A phenylalanine in a short loop between two helical stretches was the most distinctive residue of this site on a bacterial SRPBCC family protein.

Target sequence: MKYSCNVEIEAPLKQVVALWKNEKHFAQWQDGFKSMEHLQGIPNTVGAKSRIKLNQGKREIVLIETILENNLPVEKSALYEHLHMSNTQTSRFEYIDDTHTRYISEVEYVKFNGFVPKLMSKLFPKLFKKQSQKWMNQFKVFAETSIK

Starting minibinder, 93 residues: ESAIERLLKRLAEIFDNSDNVDDDVVFNVFDKIFDPLIKFERAVERIENDDADKDGDSDDNEKILRELEKKFEKELEKELKELEKAQDAADRQ

Folding the sequences together gives this model.
């Protein structure tokens, strides 16, 4: 399963990326974010691993993030591994003009551990995309409010 | 096609047509369906591994699987009804 989301942010690219990459802000725009613990490597360099904990509804989701590529301010890619499924995510930032930035997320699910996760990805692709788009919309609001 | 598959397809149709439903309702329904389905799959895998490893009693295993499937069908029907109610409320706004 593979999908792409985007949002246009009324703010300059350099400032958008600076806010997006700052993990101190994750709880302000990533709904359900609880914590990020750096496990291995220099944070945000290729091969670095972190444990991320999120709330989704009433349950806690635990992800292991592995940085695949960091070419910010242009793009950054990571692998996210969960008990039931794993996905890559590439975050890309495109210049529109001096006051507008396009934020793009490309997501690909690369591993499903069992029949049920595969079936859910086939039947509910819009639900997966909706969650990704929700976080991106929340970041847009956060960034536009923070950058006056 | 099983009753569970039919219920899941019905639920997927509602999600596909449901931009107006509150995200908290959507995620709550997803949590109540996804986790029980995973537990069901693990129960099936455990039963199949027991049959492969030992002289398991396949009649007892089939009864256990049918009872689990019935339980999940009931839960899915309940959650589908809740989502349909939420969709109807959102459509009135």
């Amino acid at each position: 399963m593979k999908y792409s989301c985007n949002v246009e942010i009324e703010a300059p690219l350099k400032q958008v990326v600076a806010l997006w990459k700052n993990e101190k802000h994750f709880a302000q725009w990533q709904d359900g974010f609880k914590s990020m613990e750096h496990l291995q490597g220099i944070p945000n360099t290729v091969g670095a691993k972190s444990r991320i904990k999120l709330n989704q509804g009433k349950r806690e989701i635990v992800l292991i993030e592995t940085i695949l590529e960091n070419n910010l301010p242009v793009e950054k890619s990571a692998l996210y591994e969960h008990l039931h499924m794993s996905n890559t995510q590439t975050s890309r930032f495109e210049y529109i003009d001096d006051t507008h930035t396009r934020y793009i997320s490309e997501v690909e699910y690369v591993k499903f551990n069992g029949f049920v996760p595969k079936l859910m990805s086939k039947l509910f692709p819009k639900l997966f995309k909706k969650q990704s788009q929700k976080w991106m919309n929340q970041f847009k609001v956060f960034a536009e409010t923070s950058i006056k | 096609e099983s009753a569970i598959e039919r219920l899941l397809k019905r639920l997927a149709e509602i999600f596909d047509n449901s931009d107006n439903v509150d995200d908290d309702v959507v995620f709550n329904v997803f949590d109540k369906i996804f986790d029980p389905l995973i537990k069901f799959e693990r129960a099936v895998e455990r039963i199949e591994n027991d049959d492969a490893d030992k002289d398991g009693d396949s009649d007892d295993n089939e009864k256990i699987l049918r009872e689990l499937e019935k339980k999940f069908e009931k839960e899915l029907e309940k959650e589908l009804k809740e989502l349909e109610k939420a969709q109807d409320a959102a459509d009135r706004q």

All structures and binding effects here were computed rather than measured, so experiments might disagree. Every substitution was made in the binder.

The first candidate, D31L/F34Y, changed helix 2, where neither old residue had assignable contacts because the starting design could not be placed reliably on the target. Predicted affinity was about the same. Placement remained uncertain, and the starting design stayed the current lead.

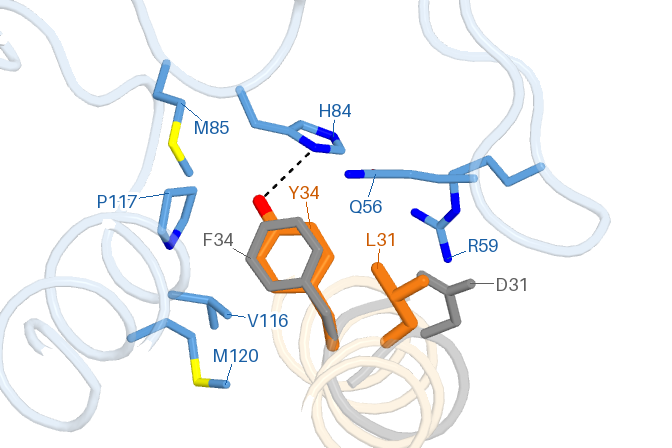
D31L/F34Y near target R59, H84 and M120, with old side chains gray, new ones orange and target residues blue. Throughout, dashed lines are the polar contacts of just the one model drawn; the text goes by what most predictions agree on, which may be fewer bonds.

D19L/F34E replaced a loop aspartate and the same phenylalanine, both without known partners. Computed binding went down. No dependable binding mode emerged to explain why.

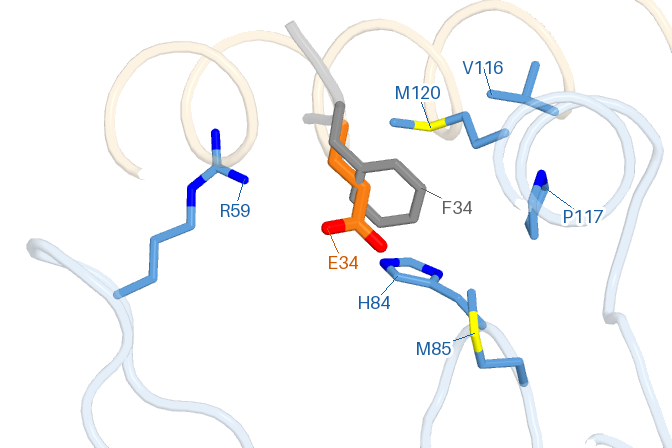
F34E beside target R59, H84, V116 and M120.

F34Q/R42K, again in the unplaced helix 2, gave a poorer predicted binder. Its contacts were also unresolved. Losing the aromatic ring may have mattered both here and with glutamate, but neither change was tested alone.

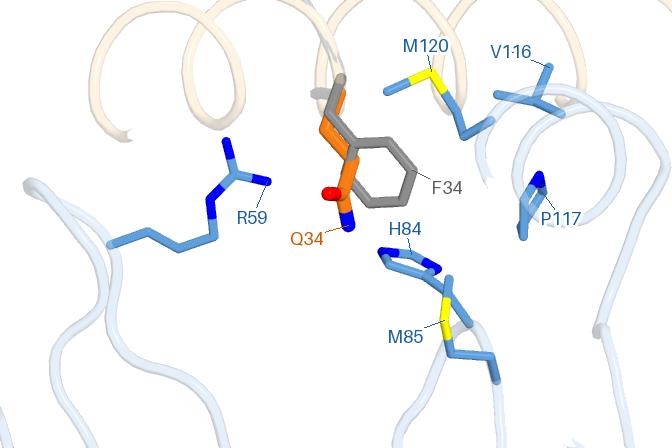
F34Q with target H84, M85, P117 and M120.

F30Y added a hydroxyl to another helix 2 ring with no defined contacts. The substitution was predicted to stabilize the complex and was carried forward. The binder now docked convincingly, with Y30 against target Q56 and L127. Tyrosine plausibly suited this border between polar and nonpolar surface.

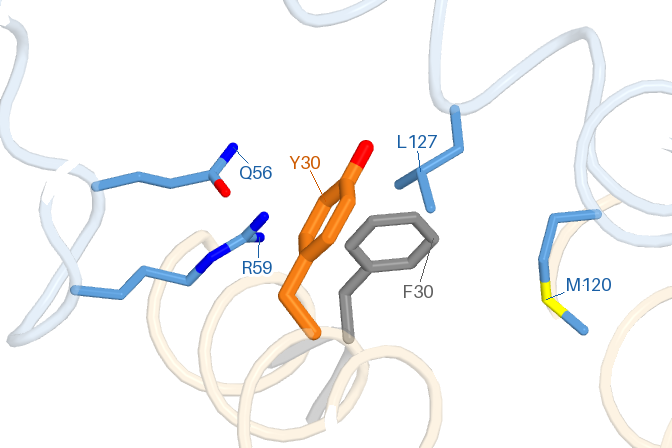
F30Y among target Q56, R59, M120 and L127.

F15I/I38L altered a helix 1 residue resting on target F124 and a helix 2 residue touching target H84 and V116. Superior by the score, this candidate became the current lead. Both positions kept their partners, while I15 also reached target L127 and L38 reached target P117 and M120. A closer hydrophobic fit was the likely reason, though neither substitution could be credited separately.

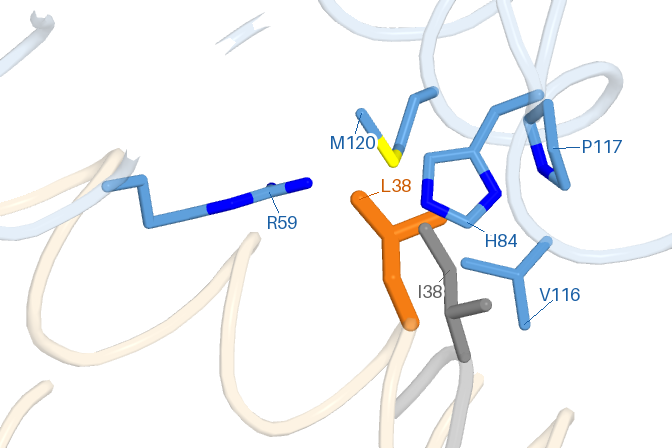
I38L near target H84, V116, P117 and M120.

D35E/E41R changed two acids in helix 2. D35 had formed a salt bridge with target R59, and E41 had lain against target G114 and V116, hydrogen bonding to the backbone of F115 and V116. Predicted affinity was far lower, and the docking became unreliable. Arginine cannot accept backbone hydrogen bonds as a carboxylate does, and the longer acid at 35 may have strained the bridge.

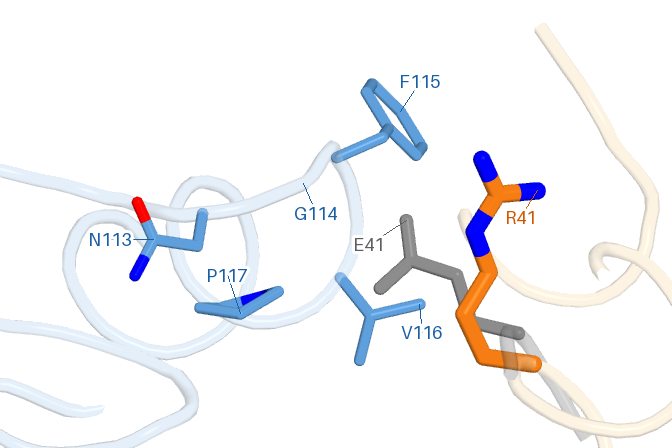
E41R laid onto the earlier design's pose, beside target G114, F115 and V116.

F34M exchanged the ring that sat on target M120, F124 and L127 for a flexible chain. It was predicted to destabilize the complex greatly. No trustworthy arrangement remained, suggesting that this patch needed aromatic breadth or rigidity as well as hydrophobicity.

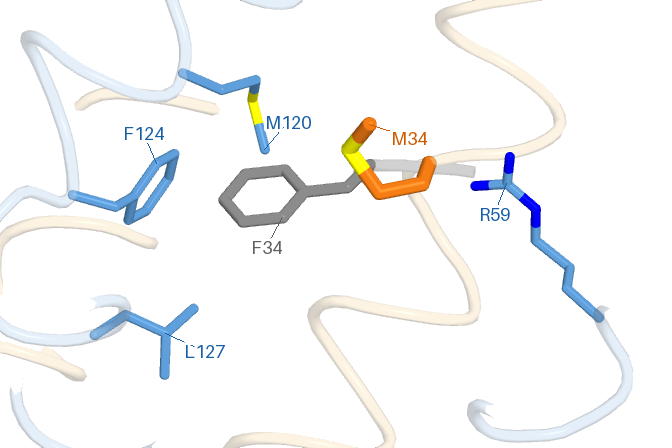
F34M with target R59, M120, F124 and L127.

D23L removed a helix 2 aspartate that formed a salt bridge with target K134. Computed binding went up, and the substitution was kept. L23 lay against target K130, Q131 and K134, probably using the hydrocarbon stems of these polar side chains. The binder also shifted: its I15 and D16 gained backbone hydrogen bonds to target K130, and D16 met target K126, while binder K9 and A12 left target L123 and binder L11 drew back from target F124. The benefit may therefore have come partly from repositioning.

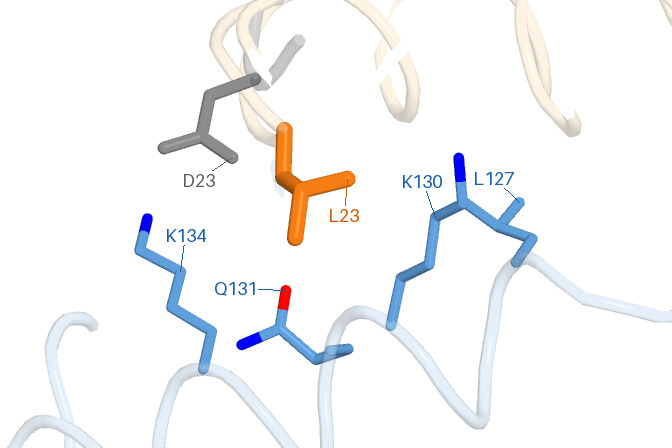
D23L beside target L127, K130, Q131 and K134.

L65I changed a helix 3 residue with no lasting target contact. The candidate was far inferior by the score. I65 also stayed out of the interface, yet binder D24 and N28 lost target G57, and N28 lost its hydrogen bond to the target K58 backbone, although binder L11 regained target F124. The β-branched side chain may have disturbed the packing of the binder's helices.

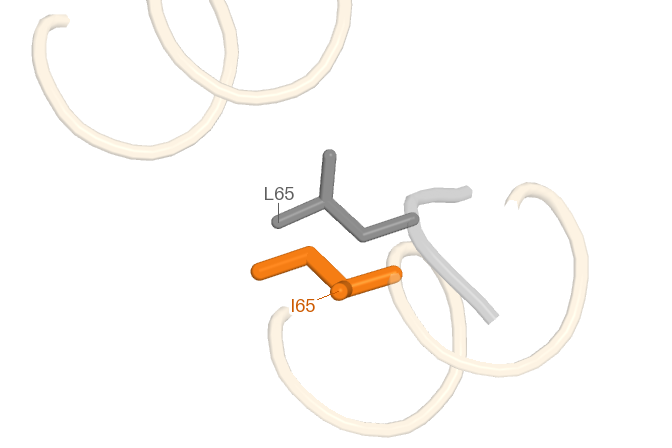
L65I, with no target residue close enough to draw.

V25D put an acid at a helix 2 position that had no regular partner on the target. Computed binding fell sharply. D25 found no partner either, and the scattered changes elsewhere, mostly gains, did not explain the drop. Aspartate may have weakened the helix or its packing within the binder.

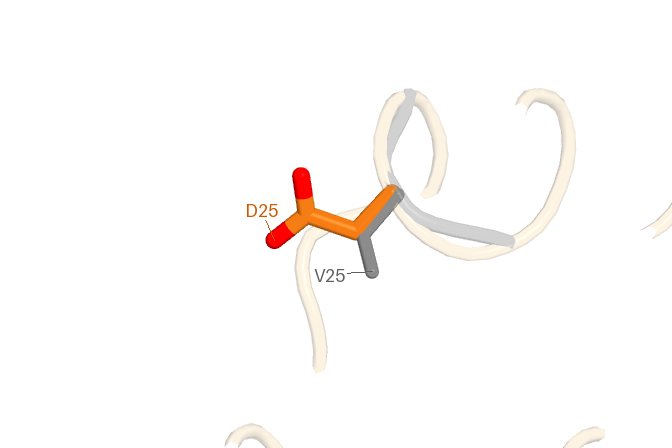
V25D, with no target residue within drawing range.

F27I/I33V shrank two helix 2 side chains. F27 had spanned target Q56, L127, F128 and Q131, and I33 had touched target M120 and F124. This was a much poorer predicted binder, with no credible docking. The smaller residues probably left the hydrophobic surface underfilled, though their separate effects were unknown.

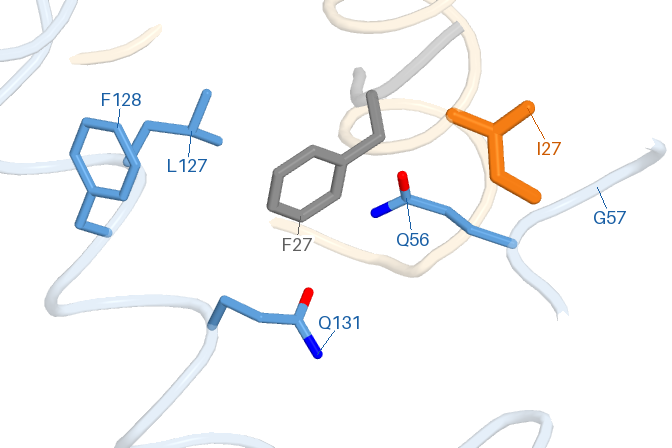
F27I among target Q56, L127, F128 and Q131.

L8F enlarged a helix 1 residue that made no persistent target contact. Predicted affinity was much lower, and the binder could no longer be placed with confidence. Contacts offered no explanation, but the ring may have crowded the binder's fold.

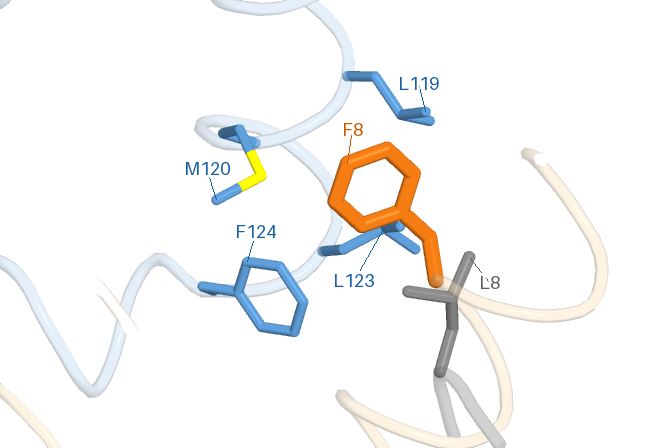
L8F near target L119, M120, L123 and F124.

D16W/E41I made two acidic positions hydrophobic. D16 in helix 1 had touched target K126 and made a backbone hydrogen bond to K130, while E41 had rested on target V116. The pair was predicted to destabilize the complex severely and left its geometry uncertain. Tryptophan may have been too bulky beside the target loop, or isoleucine unsuited to a position near polar backbone groups.

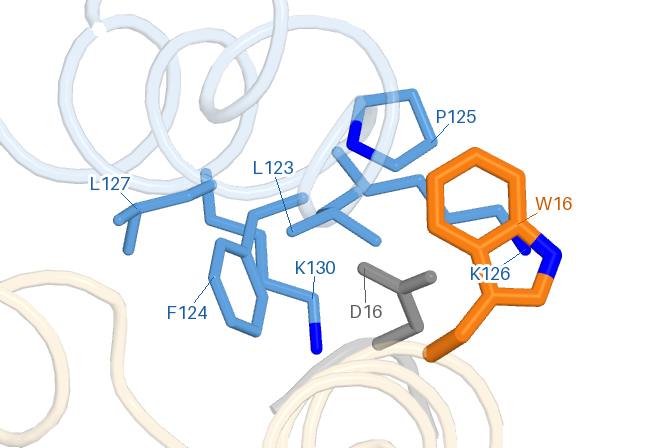
D16W laid onto the earlier design's pose, near target F124, P125, K126 and K130.

I15M/D19E replaced the isoleucine lying on target F124 and L127 and lengthened the loop acid paired with target K130. It proved inferior by the score. M15 kept target F124 and the backbone hydrogen bond to K130 but lost L127, and E19 made no salt bridge. Binder F27 also lost target F128. Side-chain shape and reach apparently mattered even when hydrophobicity and charge were preserved.

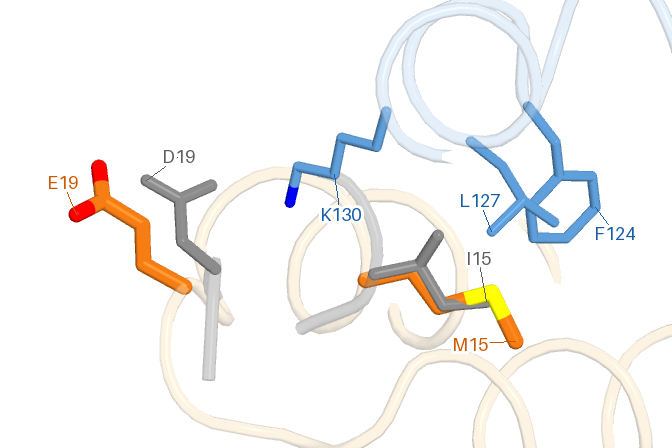
I15M/D19E with target F124, L127 and K130.

D16Y/S18Q enlarged two residues that made backbone hydrogen bonds to target K130, one in helix 1 beside target K126 and one in the following loop. Computed binding went down steeply. No reliable contacts could be assigned. As with tryptophan, crowding by a ring at 16 was plausible, but the accompanying substitution could equally have been responsible.

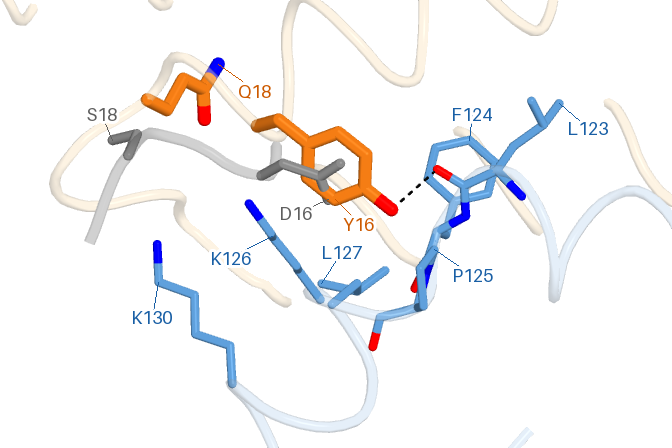
D16Y/S18Q beside target L123, P125, K126 and K130.

D16N/D31H replaced the aspartate next to target K126 and a helix 2 aspartate salt-bridged to target R59. Predicted affinity was higher, making this the current lead. N16 hydrogen bonded to the backbone of target L123 and K126, touched F124 and P125, and kept the backbone bond to K130. H31 stayed against target R59 and hydrogen bonded to Q56. Both new side chains can donate hydrogen bonds, unlike a charged aspartate, which may have outweighed the lost salt bridge.

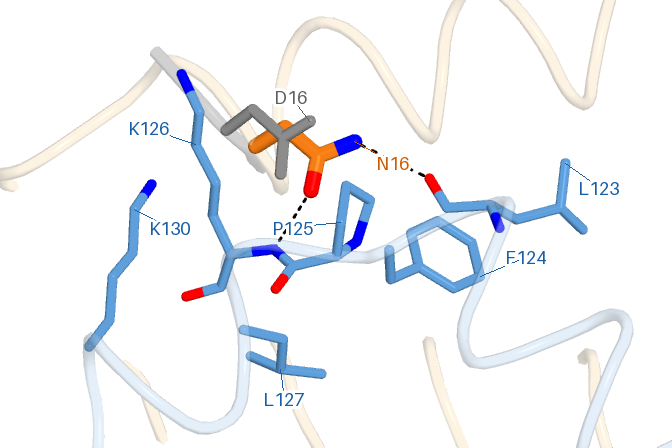
D16N among target L123, F124, P125, K126 and K130.

L11F enlarged a helix 1 leucine that only grazed target F124. The result was a poorer predicted binder. F11 settled against target F124 and binder L8 reached target L123, but binder I33 lost F124 and N16 lost its bond to the target K126 backbone. The new ring seemed to displace more useful interactions.

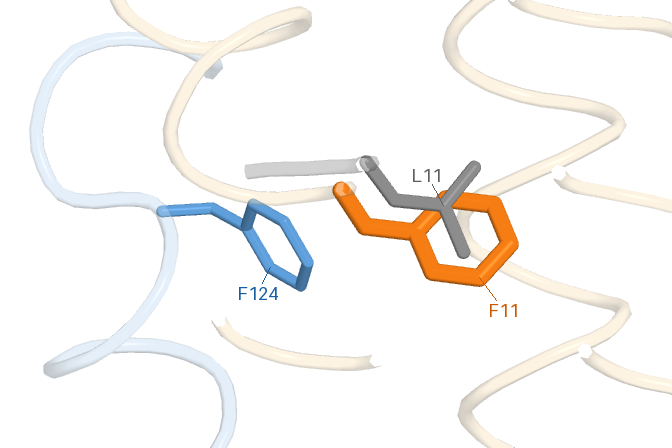
L11F next to target F124.

The best design overall was F15I/D16N/D23L/F30Y/D31H/I38L, a far better predicted binder than the start, with a confidently modelled interface.

Final sequence: ESAIERLLKRLAEIINNSDNVDLDVVFNVYHKIFDPLLKFERAVERIENDDADKDGDSDDNEKILRELEKKFEKELEKELKELEKAQDAADRQ

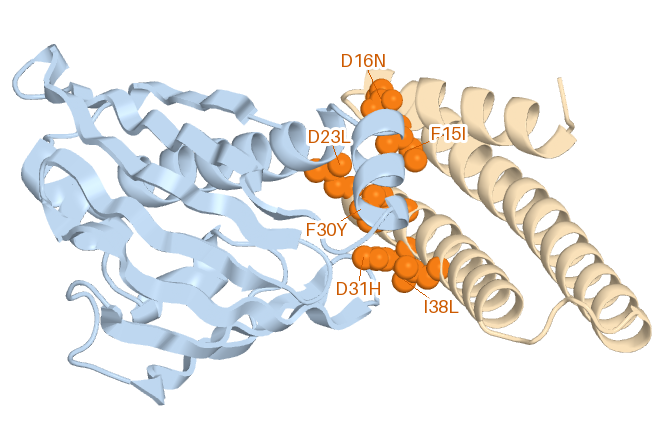
The whole final complex, with the target pale blue, the binder pale orange and side chains that differ from the start as orange spheres.

The predictions favored a broad hydrophobic face on binder helix 2. Aromatic F27 and Y30 covered target L127 and F128, while F34, in its final placement, covered target H84, V116, P117 and M120. Aliphatic binder residues completed the surface, with I15 and I33 on target F124, L37 and L38 on target V116, and L23 along target K130, Q131 and K134.

Around that face, they favored compact polar side chains on the binder: asparagine at 16 and 28 for the target backbone, histidine at 31 for target Q56, and aspartate at 19 and 35 for target K130 and R59, respectively. They disfavored methionine at binder position 34, phenylalanine at 8 or 11, and V25D or L65I outside the interface. Rings at 16, smaller residues at 27 and 33, longer acids at 19 or 35, and replacement of E41 also looked best avoided, though that evidence came only from paired substitutions.